Interviewer: How does a small protein grip a site where greasy helices sit beside loops bearing charges and exposed backbone? That is the problem posed by lipopolysaccharide heptosyltransferase 1 from Pasteurellaceae.

The target is: MIFFHSTTRDEKHWLEQEWKNLIEKMTALSVQIRLPWGNEKEKARAERLAQGKANVVVLPHLSLTDLAQQIAASQAVVSVDTGLAHLTAALDKPNITLYGATDPKLIGCYGKNQQYLFASNMAEISAEQVFSMLESRLNCCQ

The starting minibinder, of 72 residues, is: ANLLRRALKRMLEWFARRYGRKRYAAEIRAATSAKSLYDILEELEEETEDIDDDFDLEFFIRLLREVEEEEA

Backbone model:
């Protein structure tokens, strides 16, 4: 799994506590979670999310070519509204994209295997909702 | 491996359709170089007055640069 946790505007970010809650739930599935980053702020966030979690790996700094390889090799992606969500869609990988400050009907990913959660505010999207969708997707592939 | 170039072309086609510019789709599909895709992106940006910051144009530019480096 890859979690794209960082994006351009602050209001497009999912609550860091909700990312932590989702990681806790994912432990039950025995799935490795990989966290990419592009700058020091994003690296620091990734390190906070990975703290104390054996199933979470902060990736080294990757080129977009290397990151595309990581996406292509992954089972699925959870993403905020970022260019990496669109890259994931273009690579035909299962993806759940979270929209709280933007309208997914206007800016959402094209392609198959794309799902999303939309609320009027990112704080209204819970880790429980995301985990429920992921569990359904992962069981379907089994 | 042209994985990134193929993804970039699909993303650029989706961008063109999102802003009502689907006449570029054939030109995008025919493009064989990062330079051709740069030219198309510049034309799309100039013709599209309502590109919002949420689209992350800087990300497309980074993708184009990486594809160009792979082609060099």
């Amino acid at each position: 799994m890859i979690f794209f946790h960082s994006t351009t505007r602050d209001e497009k970010h999912w609550l860091e506590q909700e990312w932590k809650n989702l990681i806790e739930k994912m432990t039950a599935l025995s799935v490795q979670i990989r966290l990419p980053w592009g700058n020091e702020k994003e690296k620091a966030r990734a390190e906070r999310l990975a703290q104390g979690k054996a199933n979470v790996v902060v990736l080294p700094h990757l080129s977009l070519t290397d990151l595309a390889q990581q996406i292509a090799a992954s089972q699925a992606v959870v993403s905020v509204d970022t260019g990496l969500a669109h890259l994931t869609a273009a690579l035909d990988k299962p993806n759940i994209t979270l929209y709280g400050a933007t309208d997914p009907k206007l800016i959402g990913c094209y392609g198959k295997n794309q799902q999303y959660l939309f609320a009027s505010n990112m704080a209204e999207i819970s880790a429980e909702q995301v985990f429920s969708m992921l569990e359904s997707r992962l069981n379907c592939c089994q | 491996a042209n994985l990134l170039r193929r993804a970039l072309k699909r993303m650029l086609e989706w961008f063109a359709r999102r802003y009502g510019r689907k006449r570029y789709a054939a030109e995008i599909r025919a493009a064989t170089s990062a330079k051709s895709l740069y030219d198309i992106l510049e034309e799309l940006e100039e013709e599209t007055e309502d590109i919002d910051d949420d689209f992350d144009l800087e990300f497309f530019i980074r993708l184009l640069r990486e594809v160009e480096e792979e082609e060099a």

Designer: It has to cover the nonpolar surface while satisfying nearby polar groups. Here the binder's first and fourth helices meet target Leu64, Leu87, Ala90 and Leu91, while its Asp54 reaches target Arg9 and Lys12. All structures and binding effects are computed, not measured.

Interviewer: What does R18H do in the binder's first helix?

Designer: Predicted binding is about the same, so the baseline stays. Histidine keeps arginine's hydrogen bond to the backbone of target Leu106 and rests against that residue instead of Ile107. Either donor seems adequate at this stage.

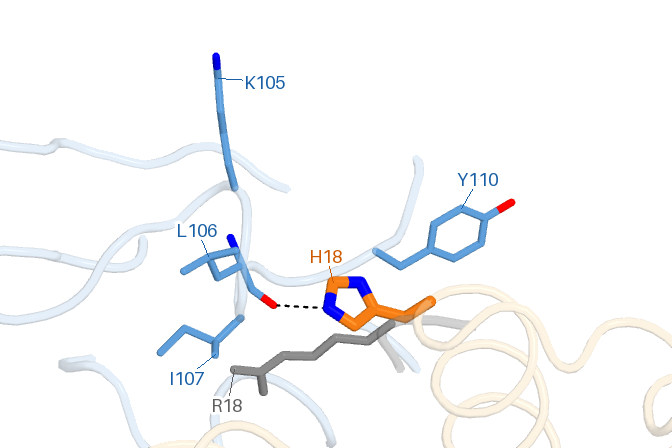
R18H near target Leu106 and Ile107, with the old side chain gray, the new one orange and the target blue. In every panel, a dashed line is a polar contact in that particular model; the text goes by what most predictions agree on, which may be fewer bonds.

Interviewer: And M11L, in the same helix?

Designer: It is predicted to bind worse. Methionine touches target His86, Leu87 and Ala90, but leucine misses Leu87, and binder Trp14 loses Ala89 and Ala90. A slender, flexible chain probably fits this spot better.

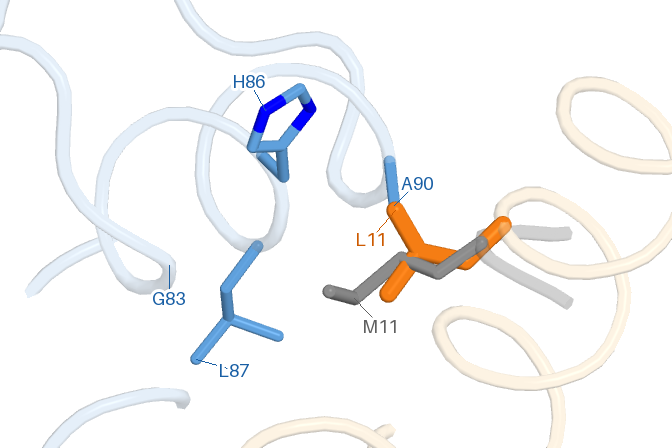
M11L with target His86, Leu87 and Ala90.

Interviewer: What about D56V in the loop, with E66N in the fourth helix?

Designer: The modelled interaction gets weaker. Glu66 hydrogen-bonds to target Thr65 and the backbone of Leu64 and Thr65, whereas the shorter asparagine merely touches Leu64. Valine has no steady contact, and binder Asp54 loses its salt bridge to Arg9. Either replacement could be responsible.

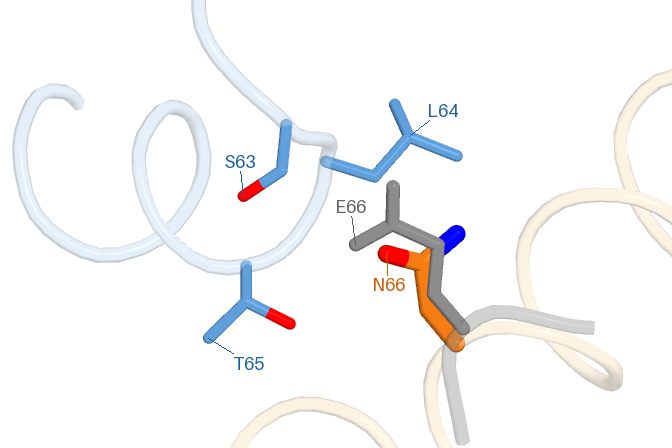
E66N with target Ser63, Leu64 and Thr65.

Interviewer: Suppose L3K is paired with E66D.

Designer: That mutant comes out far behind in the prediction, with no reliable placement on the target. Lysine puts a charge where Leu3 met target Ala68 and Leu91, and aspartate may be too short for Glu66's hydrogen bonds. Their effects can't be separated.

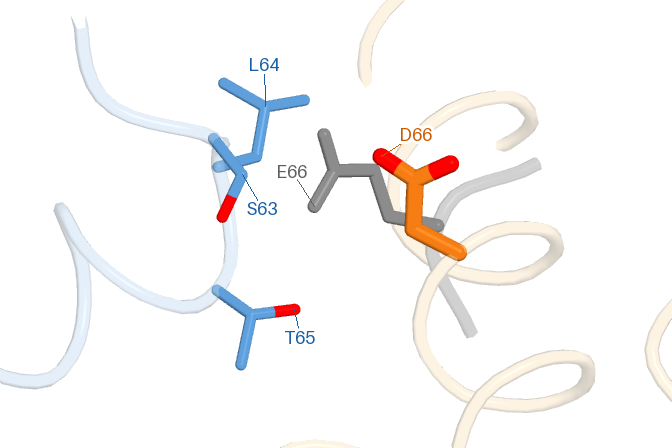
E66D with target Ser63, Leu64 and Thr65.

Interviewer: How do F55Y and E70Q fare?

Designer: They are predicted to bind better, and both enter the baseline. In the loop, Tyr55 lies against target Ile107, where phenylalanine had no steady contact. Gln70 keeps the hydrogen bond to target Thr65, and binder Glu66 gains one to Ser63. The credit belongs to the pair.

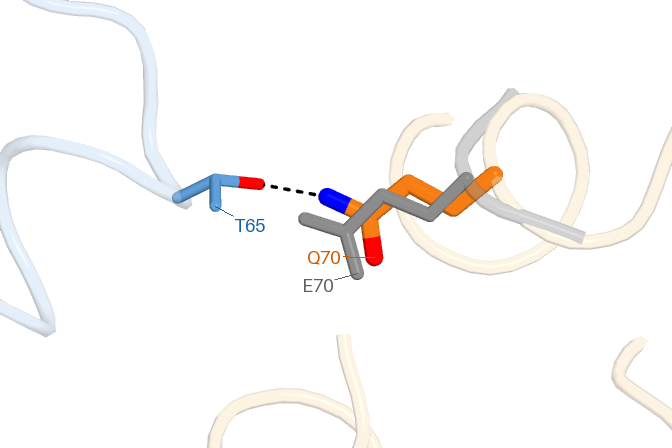
E70Q with target Thr65.

Interviewer: What happens with L3Q and M11F?

Designer: Predicted binding is far weaker, and the binder's position becomes uncertain. Glutamine makes the contact with target Leu91 polar, while a rigid ring may crowd Met11's place beside His86 and Leu87.

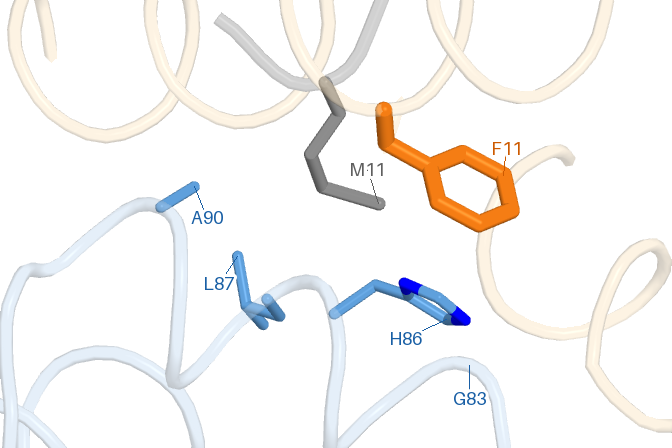
M11F with target His86, Leu87 and Ala90.

Interviewer: And R18L with E66Q?

Designer: This is predicted to bind much worse, with no trustworthy arrangement to inspect. In the current baseline, Arg18 hydrogen-bonds to the backbone of target Lys105, Leu106 and Gly108, which a leucine side chain cannot do. Glutamine also removes Glu66's charge, so either could matter.

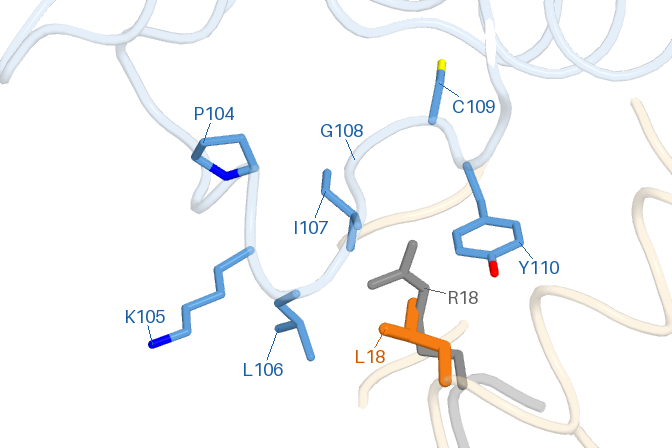
R18L with the target stretch from Pro104 to Tyr110.

Interviewer: What comes of M11Y with F59I?

Designer: The modelled interaction gets far weaker, and no clear binding position emerges. Tyrosine may be too bulky for Met11's space. Isoleucine, branched near its backbone, may sit poorly where Phe59 covered target Leu64, Gly83, Leu84 and Leu87.

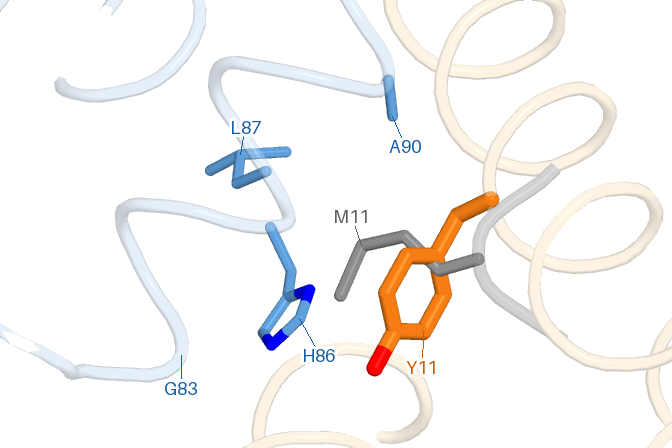
M11Y with target Gly83, His86, Leu87 and Ala90.

Interviewer: Take R10Y alone, in the first helix.

Designer: It is predicted to be very harmful, leaving the complex poorly defined. Arg10 forms a salt bridge with target Asp92 and a hydrogen bond to the Ala90 backbone. Tyrosine cannot supply the charge, which probably explains much of the loss.

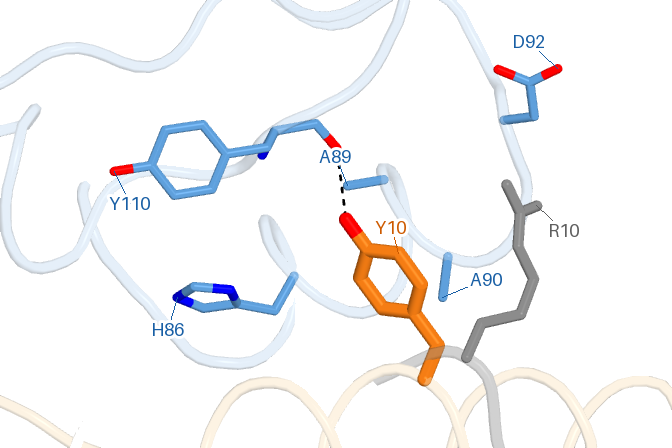
R10Y with target Ala90 and Asp92.

Interviewer: And E66L alone?

Designer: Predicted binding is much weaker, with no dependable docking. Glu66 accepts hydrogen bonds from the Ser63 to Thr65 segment at the start of a target helix. Such helix ends expose backbone NH groups and suit a negative charge, and leucine offers them no partner.

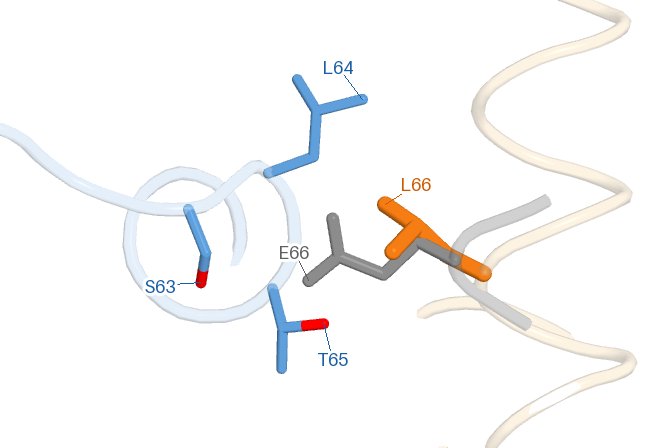
E66L with target Ser63, Leu64 and Thr65.

Interviewer: What about W14H, with K22E in the second helix?

Designer: The pair comes out behind in the prediction. Trp14 spans target Ala89, Ala90, Tyr110 and Gly111, but histidine reaches only Tyr110, and binder Arg17 and Arg18 lose their contact with that tyrosine. Position 22 has no steady contact either way, so the smaller ring is the likelier cause.

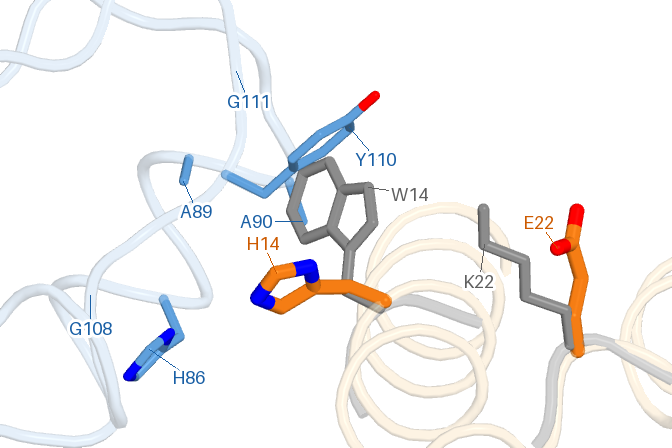
W14H and K22E with target Ala89, Ala90, Tyr110 and Gly111.

Interviewer: How does R18L do alongside D54W?

Designer: It is predicted to bind worse. Both new side chains only graze target Leu106. Gone are Arg18's backbone hydrogen bonds and Asp54's salt bridges to target Arg9 and Lys12, and the added nonpolar bulk apparently doesn't compensate.

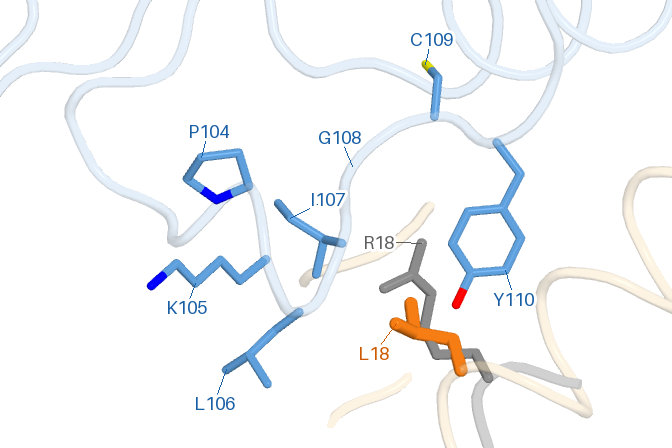
R18L with target Lys105, Leu106, Gly108 and Tyr110.

Interviewer: And D52V, in the binder's loop?

Designer: The modelled interaction gets weaker. Asp52 rests against target Ile107, but valine, though greasier, makes no steady contact. Binder Tyr55 loses Ile107 too, despite a new hydrogen bond from binder Tyr19 to the Leu106 backbone. Aspartate may help shape the loop.

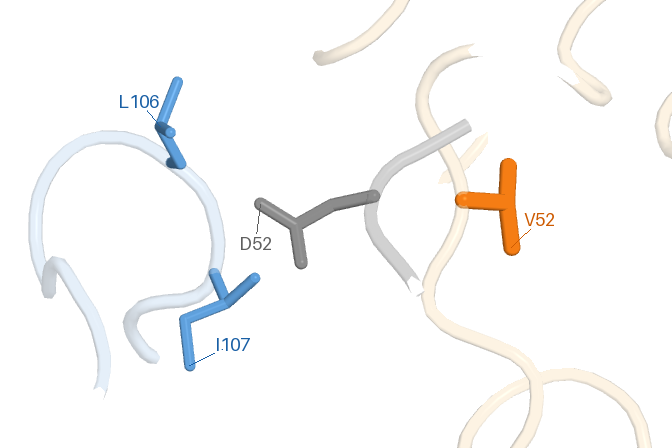
D52V with target Leu106 and Ile107.

Interviewer: What do L63M and R65D do in the fourth helix?

Designer: They come out ahead in the prediction and join the baseline. The contacts don't explain why. Leu63 sat against target Leu64, while methionine only brushes Leu64 and Leu87. Binder position 65 has no steady contact before or after, and Glu66 loses its hydrogen bond to target Ser63.

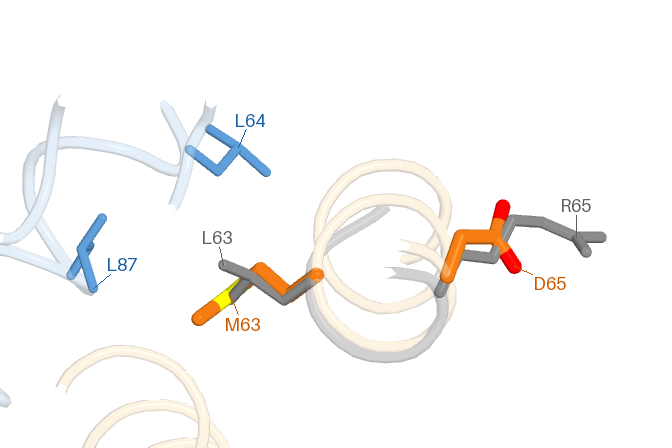
L63M and R65D with target Leu64 and Leu87.

Interviewer: What about L4E, near the binder's N terminus?

Designer: It is predicted to bind far worse. Glutamate still touches target Thr65 and adds a hydrogen bond to Gln69, but gives up leucine's contact with Leu64. Placing a charge beside that greasy patch probably costs more than the bond repays.

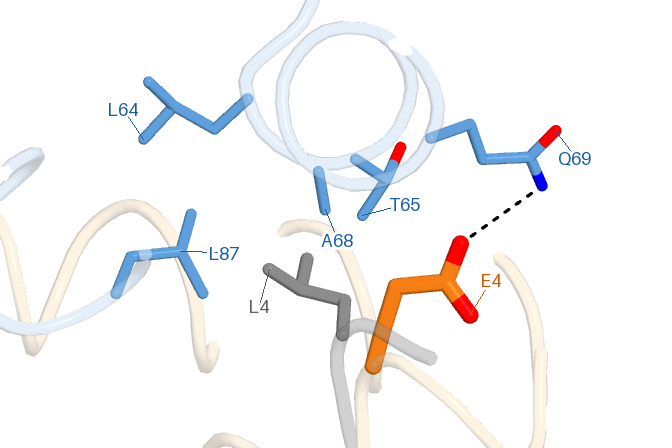
L4E with target Leu64, Thr65 and Gln69.

Interviewer: And W14L with M63Y?

Designer: Predicted binding is far weaker, and the binder finds no convincing position. Leucine lacks tryptophan's broad face for covering target Ala89, Ala90 and Tyr110, while tyrosine may crowd target Leu64. Neither is isolated here.

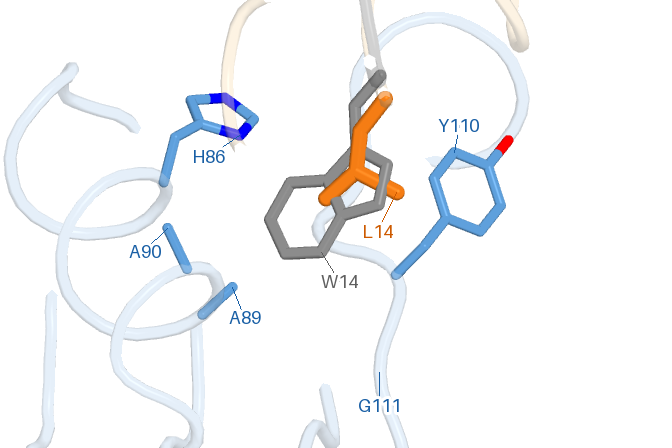
W14L with target Ala89, Ala90, Tyr110 and Gly111.

Interviewer: How does R18K with E66I fare?

Designer: It comes out far behind in the prediction. Lysine keeps the positive charge but holds only target Leu106, without arginine's reach to Lys105, Gly108 and Tyr110. Isoleucine touches target Leu64 but loses Glu66's hydrogen bonds, and the binder's loop lets go of Thr102 and Ile107. The result with E66L suggests that position 66 could account for much of this.

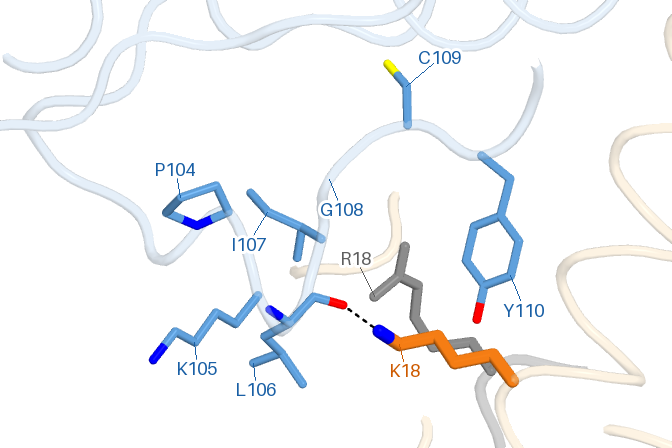
R18K with target Lys105, Leu106, Gly108 and Tyr110.

Interviewer: And F59L, in the fourth helix?

Designer: It is predicted to be helpful and is kept. Leucine retains target Leu64, Gly83 and Leu84 but not Leu87, and binder Arg18 loses its bond to Lys105. Meanwhile binder Asp56 settles against Gly83 and Met63 against Leu64, so the smaller side chain may let its neighbors move closer.

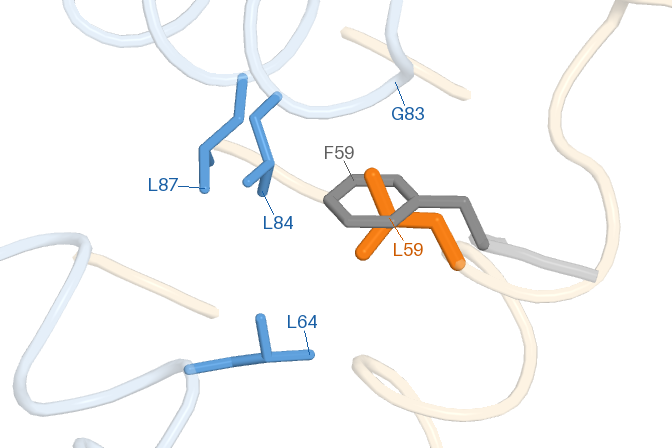
F59L with target Leu64, Gly83, Leu84 and Leu87.

Interviewer: Which design is best overall?

Designer: The one carrying F55Y, F59L, L63M, R65D and E70Q. It is predicted to bind far better than the start, with a confidently modelled interface.

Its sequence is: ANLLRRALKRMLEWFARRYGRKRYAAEIRAATSAKSLYDILEELEEETEDIDDDYDLELFIRMLDEVEEQEA

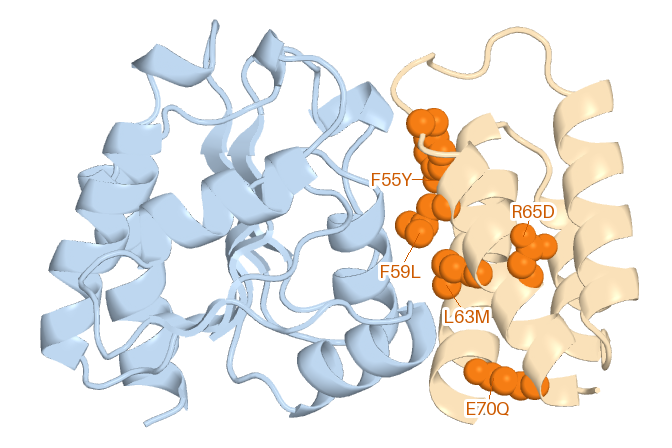
The final complex, with the target pale blue, the binder pale orange and side chains that differ from the start as orange spheres.

Interviewer: So what does this target want from a binder?

Designer: The predictions favor a closely fitted nonpolar center, with binder Leu3, Leu4, Met11 and Leu59 over the target's helices and the broad ring of Trp14 against Ala90 and Tyr110. Around it, they favor Arg10 for target Asp92, Glu66 for the helix start at Leu64 and Thr65, Asp54 for Arg9 and Lys12, and a hydrogen-bond donor at position 18 for the Leu106 backbone. Asp52 and Tyr55 suit the loop beside target Ile107.

They argue against a charge at binder position 4, branching at 11 and greasy replacements for the polar anchors. With less certainty, because the replacements came in pairs, they also disfavor polar residues at 3, rings at 11, smaller side chains at 14 and shorter ones at 66.